The target is the large ribosomal subunit protein uL24c from the PX clade, or possibly one domain of it. Its site spans several strands and adjoining loops, where hydrophobic side chains lie among charged ones. The binder is an antibody Fv, numbered sequentially along each chain. All structures, and all verdicts on whether binding rises, falls or holds, come from computation rather than measurement.

Target sequence: MEKKRRLKKGDEVKIISGAYKGEFGIIKKVLTKSNKIIVNSINIKVKHIKPSRISQTGNIKRFEFPIHISNVSLRKGVENS

Starting design: VH: QVQLVQSGAEVKKPGSSVKVSCKASGGTYDDLSISWVRQAPGQGLEWMGWILASVGKTNYAQKFQGRVIITADESSNTAYMELNSLKSEDTAVYYCAKSLTIMGLINGRERPIPVYIWGQGTMVTVSS VL: DIVLTQTPLSLPVSLGDQASISCRSSQSLVDDDGDTYLHWYLQKPGQSPKLLIYKVSNRLSGVPDRFSGSGSGTDFTLKISRVEAEDLGVYFCSQRLGAYRFTFGAGTKLELK

Modelled complex:
């Protein structure tokens, strides 16, 4: 039984469902245990971090939240187009 | 706001090489994702290639494959484009462009929208 | 290779005029989802390009309703119903059918007569 190709870092994907449907990105990280991926510039969330003893000022933090692999399709790129 | 500042204009002889820099500064960090595009006089914009530094991935237009090398230095937040074996038809303005994703409203829905921030351009003149 | 051809390359206007800019693609910009991936940007001197119209006709929030986009397949138009001083600059049509490869037209410079 041949193993299906798994998504990996560097793969190009199209988002096929949810709020990001129709957007493209590059996989930055694969979260194998949860069947999720982190895609460059996709599912970005912004948090305001409260001040703490270590940080006197709040910070704005941007990060790509994981998305489930069922929400993407692997793009077979057009080479050199 | 994020700004891209490119190196200055260059005059080159045929057969030589040029290396243009593009430093990203200001604003909240995103990945260093830089495309290189040129415009010859009277021509359309021509995509040359792209880098995503955090993944170590590059891609080049077939027309430039073998002549263009795109690199990045994450510590200085700077990308570079080197074009080799210059010819007179390589005379153009060379731009870098950084891809960012913003949240915008389309049809009443907030959606992530890719936008591009452009450098000021670098004129490269290839003449004998 | 997708080529985008804009006409005109220079469009002199008076304030209050209607402006119309054409963009033609060498190939269809319709993807397998049925959407058309043609966008419009404005770049003012010394500024980054700003997205005005996403996927042919969708104005971003904050873009005045005097801007409208239309077209299908390979033939697209951006219209400005009444040009204001803030609208002057270079307009680009663009396509991006992937994560990183994109094409722009040569631009149309909207300028005062």

Initially, heavy Trp50, Leu52 and Lys57 and light Ala99 and Tyr100 surround target Ile26, while aspartates from both chains pair with target lysines and arginines. Each step edits the incumbent, the best design so far, and is compared with it. Binder residues are labeled heavy or light; unlabeled residues belong to the target.

## Step 1

Heavy V55Y, heavy P114H and light R101Q are together strongly disfavored by the calculation. In the incumbent, heavy Val55 in CDR-H2 rests against Lys9 and Lys28, heavy Pro114 grazes Glu23, and light Arg101 has no consistent partner. The variant cannot be placed reliably. Tyrosine may be too bulky between the lysines, but the edits cannot be separated.

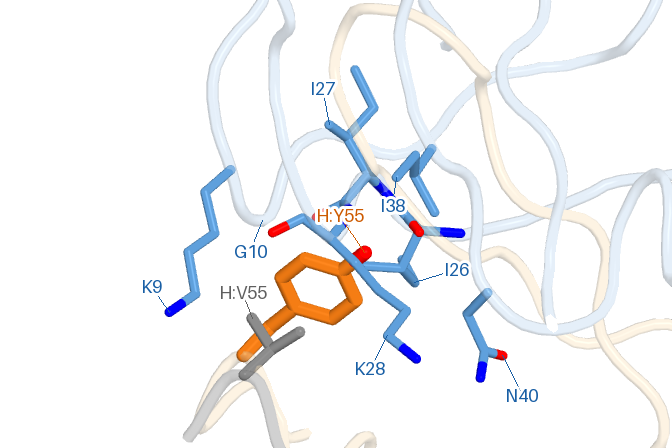
Heavy V55Y, overlaid on the earlier pose near Lys9, Ile26 and Lys28, with the old side chain gray, the new one orange and target residues blue. Only one of the repeated predictions is pictured each time, with dashes for its possible hydrogen bonds; the text goes by what most predictions agree on, which may be fewer bonds.

## Step 2

Light G98M with light R101Q gives a poorer predicted binder. Light Gly98 in CDR-L3 lies just within reach of Glu12 and Phe24, and no dependable pose emerges after the edits. Methionine may crowd this close approach, although losing the arginine could also matter.

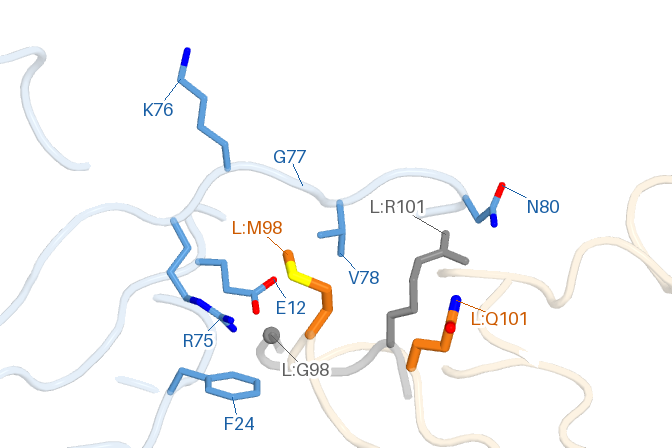
Light G98M and R101Q, with Glu12, Phe24 and Arg75.

## Step 3

Heavy T28I, heavy L52M and light L97D yield a much poorer predicted binder. Heavy Leu52 sits against Ile26 and Asn40, whereas heavy Thr28 only brushes Arg62, and light Leu97 only brushes Phe24 and Arg75. Flexible methionine might fit less snugly than branched leucine, but with the new pose uncertain, the cause remains open.

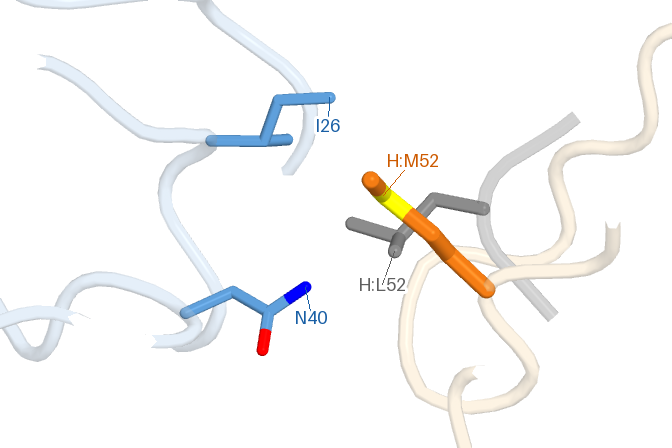
Heavy L52M beside Ile26 and Asn40.

## Step 4

Heavy L52F, heavy K57I and light L97Y leave predicted binding about level, and the incumbent stays. Heavy Phe52 preserves the packing with Ile26 and Asn40. Heavy Ile57 touches Gly10 and Val78, but lacks the lysine's Ile26 contact and hydrogen bond to the Gly10 backbone. Light Tyr97 finds no lasting partner. Hydrogen bonds from heavy Asp31 to Asn40 and heavy Arg111 to Lys21 also lapse, so these contacts appear dispensable in this combination.

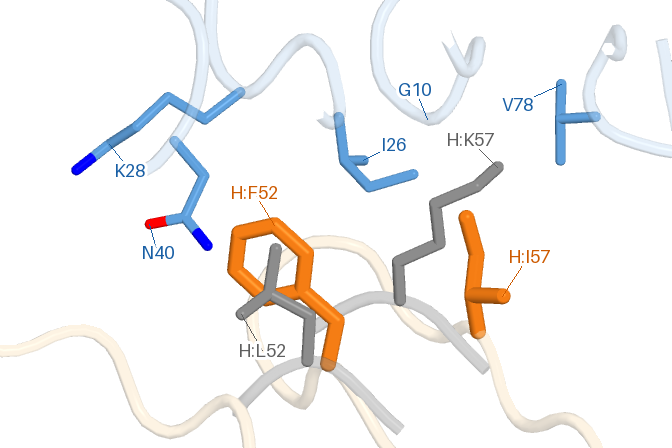
Heavy L52F and K57I, with Gly10, Ile26, Asn40 and Val78.

## Step 5

Light L97N alone is disfavored by the calculation. The leucine, in CDR-L3, skims Phe24 and Arg75, while the asparagine variant has no well-defined pose. Such marginal contacts do not explain the decline.

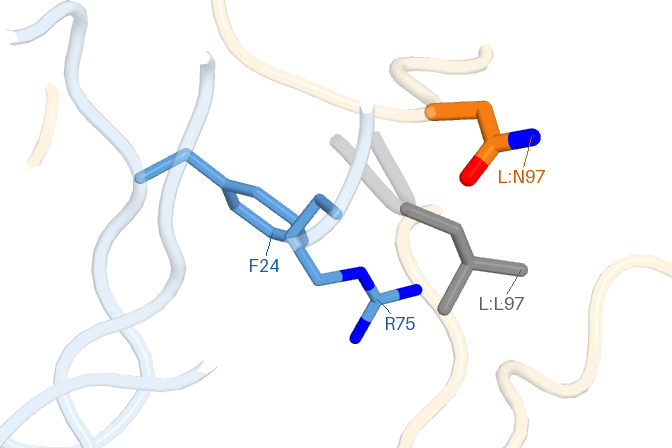
Light L97N near Phe24 and Arg75.

## Step 6

Light G98L produces a poorer predicted binder. The glycine's faint contact with Glu12 and Phe24 gives way to an unresolved pose. Because this edit stands alone, it suggests that the loop needs glycine's small size or backbone freedom here.

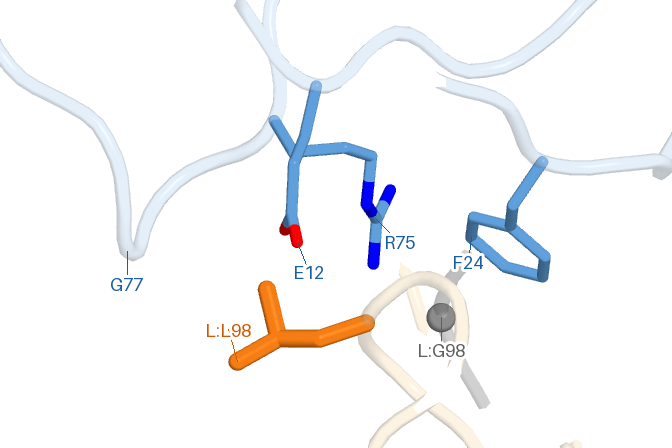
Light G98L beside Glu12 and Phe24.

## Step 7

The calculation strongly disfavors heavy D30Y, heavy V55Y and light R101S in combination. Neutral tyrosine cannot reproduce the salt bridge from heavy Asp30 in CDR-H1 to Arg62, and an aromatic ring again replaces the valine next to Lys9 and Lys28. Either could contribute, as could removing the light-chain arginine; no trustworthy pose distinguishes them.

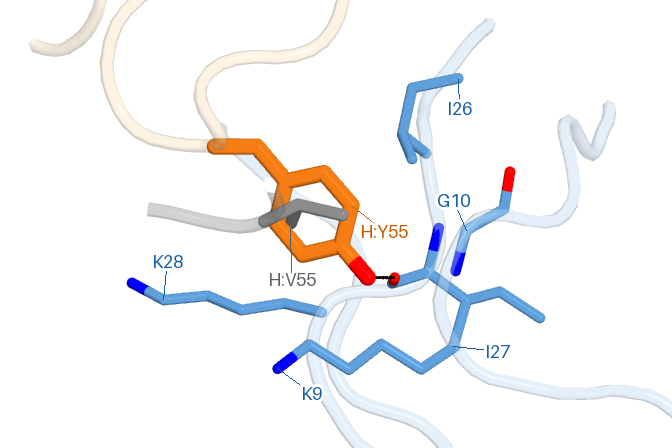
Heavy V55Y among Lys9, Ile26 and Lys28.

## Step 8

With heavy R111F, the design is a poorer predicted binder. The CDR-H3 arginine forms a salt bridge with Glu23 and a hydrogen bond to the Lys21 backbone. A phenyl ring can supply neither, which plausibly explains why the variant settles on no clear pose.

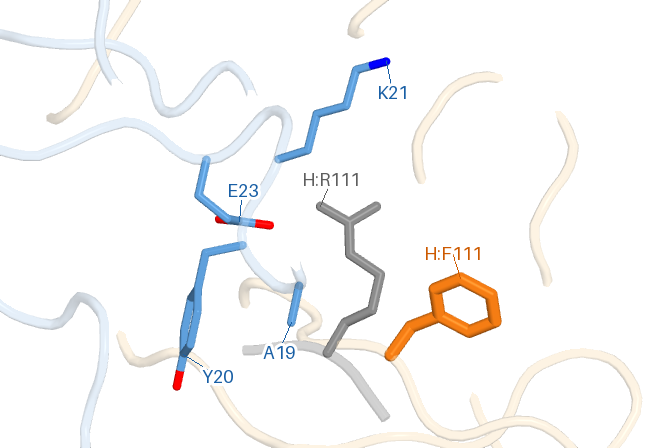
Heavy R111F near Lys21 and Glu23.

## Step 9

Heavy K57Y paired with light A99Y is disfavored by the calculation. Heavy Lys57 reaches Gly10 and Ile26. Light Ala99 nestles against Glu12, Phe24, Gly25 and Ile26, its backbone hydrogen-bonded to Glu12. The variant's placement is uncertain. Crowding at the alanine is a reasonable suspicion, since the lysine proves replaceable in step 4, but neither edit is isolated.

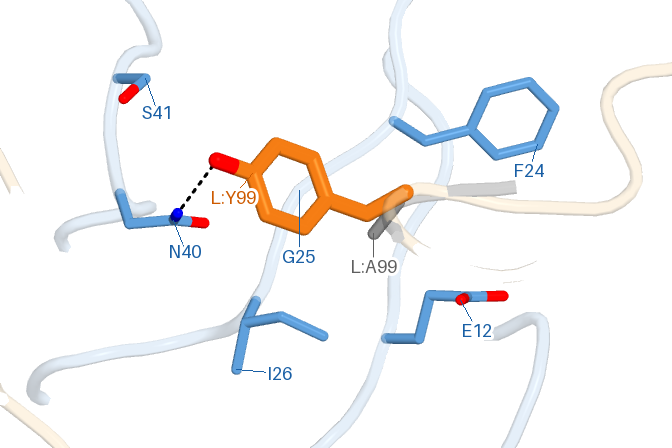
Light A99Y against Glu12, Phe24, Gly25 and Ile26.

## Step 10

Heavy T28R and light G98D make a poorer predicted binder. The original residues lightly touch Arg62 and the Glu12–Phe24 patch, respectively, and the variant has no reliable pose. Each edit could bring like charges together, arginine near Arg62 and aspartate near Glu12, and the glycine is again lost.

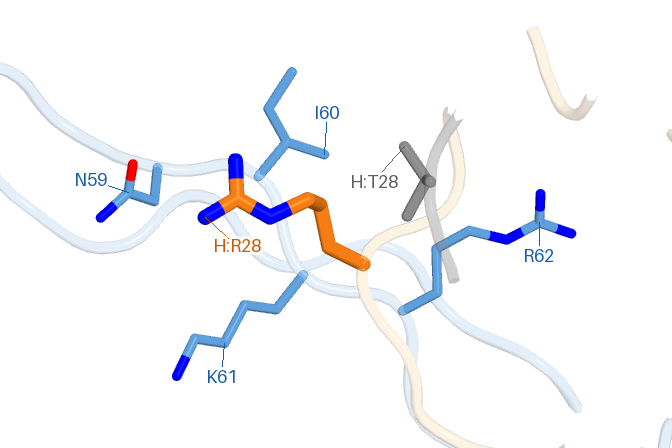
Heavy T28R near Ile60, Lys61 and Arg62.

## Step 11

Heavy S99R with light D33A is favored by the calculation and becomes the incumbent. Heavy Ser99 in CDR-H3 has no regular partner, whereas the longer arginine hydrogen-bonds to the Phe24 backbone. Light Ala33 in CDR-L1 gives up the aspartate's salt bridge and only grazes Lys14.

Elsewhere, light Arg96 pairs with Glu23, heavy Pro114 packs against Glu23, and heavy Thr28 meets Lys61. Light Asp31 releases Arg75, and light Tyr54 releases Glu23. A more positive surface may suit the Glu23 region, though the credit belongs to the pair.

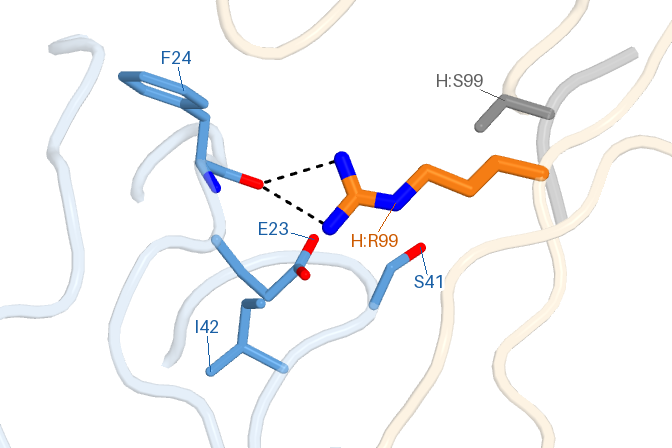
Heavy S99R beside Glu23 and Phe24.

## Step 12

Heavy S54W results in a poorer predicted binder. The CDR-H2 serine skims Lys9 and Lys28; tryptophan spreads across Ile26, Ile27, Lys28 and Asn40, and its backbone hydrogen-bonds to Lys9. Light Tyr100 also gains a hydrogen bond to Asn40. However, heavy Trp50 loses Ile26, heavy Leu52 loses Asn40, and heavy Val55 loses Lys28. The large ring apparently displaces better-fitting neighbors.

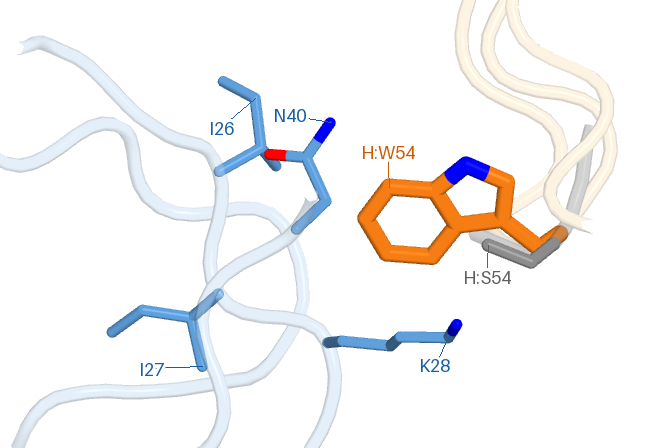
Heavy S54W against Ile26, Ile27, Lys28 and Asn40.

## Step 13

Heavy T28V, heavy V55F and light Y37V are heavily disfavored by the calculation. In the incumbent, heavy Thr28 contacts Ile60 and Lys61, heavy Val55 contacts Lys9 and Lys28, and light Tyr37 packs against Phe24 while hydrogen-bonding to Lys14 and the Gly22 backbone. The variant has no convincing pose. An aromatic at heavy 55 again accompanies a large decline, though the lost hydroxyl groups may also contribute.

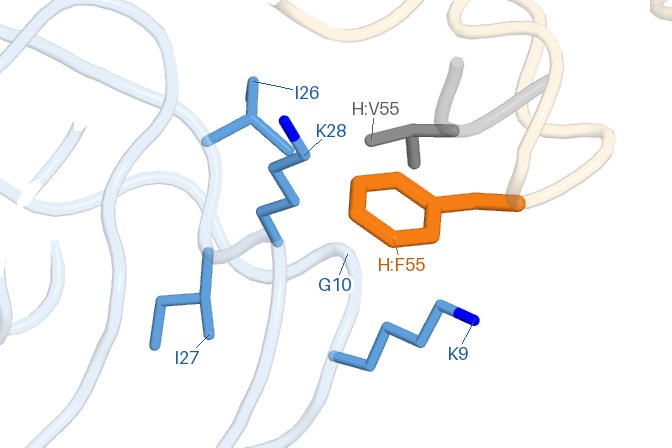
Heavy V55F near Lys9, Ile26 and Lys28.

## Step 14

A far poorer predicted binder follows from heavy Y29N, light R96A and light G98F. Heavy Tyr29 packs against Arg62 and Glu64 and hydrogen-bonds to the latter; asparagine touches only Phe63. Light Ala96 loses the arginine's Glu23 salt bridge, Gly22 backbone hydrogen bond and Phe24 packing. Light Phe98 merely brushes Phe24, light Ala99 leaves Gly25, and heavy Asp30 approaches the like-charged Glu64. These losses on both chains probably add up.

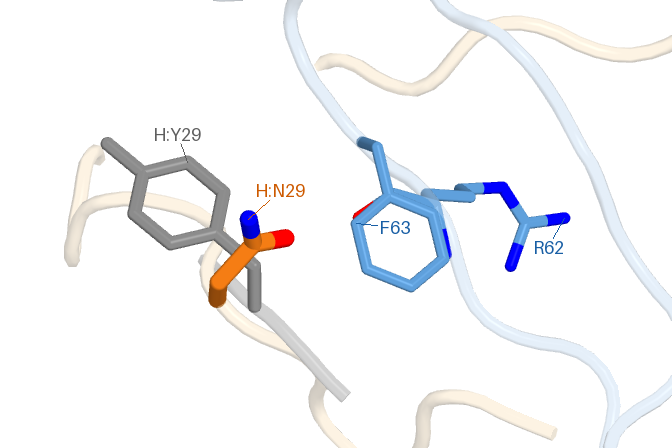
Heavy Y29N near Arg62 and Phe63, with the old binder overlaid on the new pose.

## Step 15

Heavy N59A, heavy E110F and light L97N give a better predicted binder, and all are carried forward. Neither heavy position contacts the target consistently, before or after. Light Asn97 hydrogen-bonds to Arg75, which the leucine only skims. An amide suits an arginine partner, yet the same edit is disfavored in step 5. Its value may depend on the step 11 background, or the heavy edits may supply the gain indirectly.

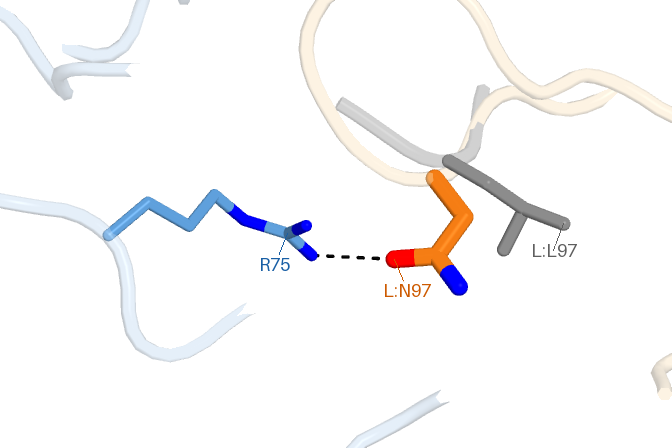
Light L97N beside Arg75.

## Step 16

The calculation favors light Y37N, which joins the incumbent. The CDR-L1 tyrosine hydrogen-bonds to the Gly22 backbone, whereas asparagine has no stable target contact. Heavy Thr101 gains packing with Ser41 and Ile44 and a hydrogen bond from its backbone to Arg62. Meanwhile, heavy Arg99 loses its Phe24 hydrogen bond, heavy Pro112 leaves Ala19, and heavy Pro114 leaves Glu23. Removing the ring may let CDR-H3 reseat, although smaller size is no guarantee, given the valine variant in step 13.

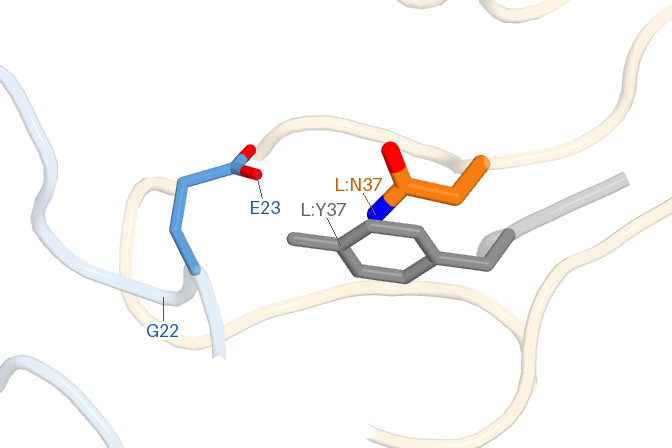
Light Y37N near Gly22 and Glu23.

## Step 17

Heavy V55A, R99Q and P112L together make a much poorer predicted binder. Heavy Ala55 only grazes Lys9, Ile26 and Lys28, against which the valine packs. Neutral heavy Gln99 loses the arginine's salt bridge with Glu23. Heavy Leu112 keeps Glu23, adds a backbone hydrogen bond to it, and trades Tyr20 for Ser41. Hydrogen bonds to Asn40, Arg62 and Ala19 lapse elsewhere, and heavy Arg109 approaches the like-charged Lys21. Looser packing and poorer charge matching probably both contribute.

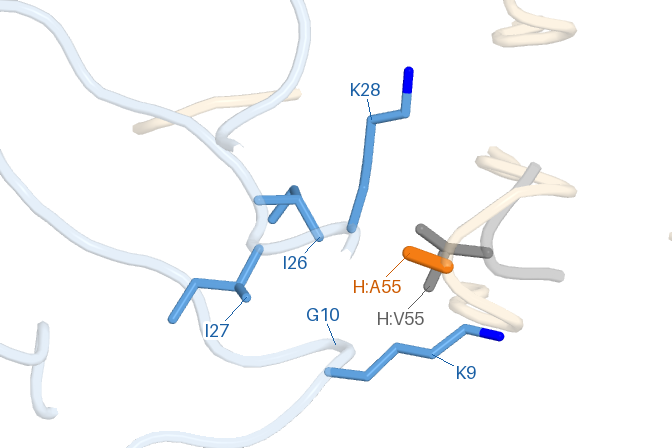
Heavy V55A among Lys9, Ile26 and Lys28.

## The resulting design

The best design is that of step 16, carrying heavy N59A, S99R and E110F and light D33A, Y37N and L97N. It is a far better predicted binder than the starting design, and its interface is modeled with confidence.

Final design: VH: QVQLVQSGAEVKKPGSSVKVSCKASGGTYDDLSISWVRQAPGQGLEWMGWILASVGKTAYAQKFQGRVIITADESSNTAYMELNSLKSEDTAVYYCAKRLTIMGLINGRFRPIPVYIWGQGTMVTVSS VL: DIVLTQTPLSLPVSLGDQASISCRSSQSLVDDAGDTNLHWYLQKPGQSPKLLIYKVSNRLSGVPDRFSGSGSGTDFTLKISRVEAEDLGVYFCSQRNGAYRFTFGAGTKLELK

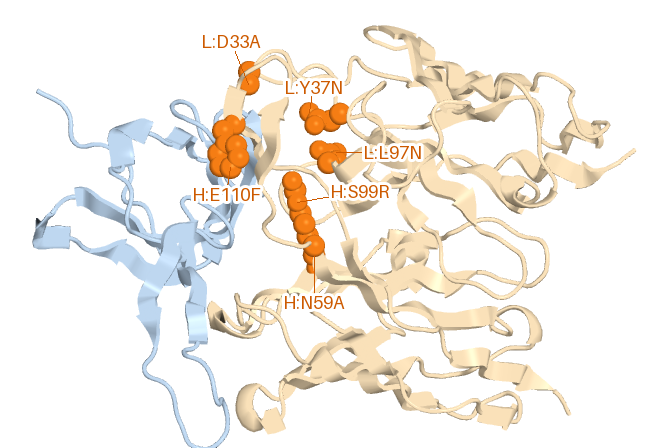
The final complex, with the target pale blue, the binder pale orange, and side chains that differ from the start as orange spheres.

## What the target wants

The predictions favor a close, largely hydrophobic fit around Ile26, supplied by heavy Trp50, Leu52 and Val55 and light Ala99 and Tyr100. They favor small residues at heavy 54 and light 98, and probably light 99. Every variant lacking light Gly98 or heavy Val55 fares worse, although the valine is never edited alone.

Around this core, the favored design uses polar side chains. Heavy Arg99 pairs with Glu23, and heavy Arg111 bonds to the Ala19 and Lys21 backbones. Heavy Asp30, heavy Asp31 and light Asp32 meet Lys61, Lys28 and Lys14, respectively. Heavy Thr28, Tyr29 and Thr101 hold the surface around Ile44, Arg62 and Glu64. Asparagine is favored over tyrosine at light 37, while light Asn97, facing Arg75, is supported only in combination.

The predictions argue against adding bulk where the chains already approach the target closely, and against removing the arginines near Glu23. New contacts alone are a poor guide, since a large side chain can gain them at its neighbors' expense.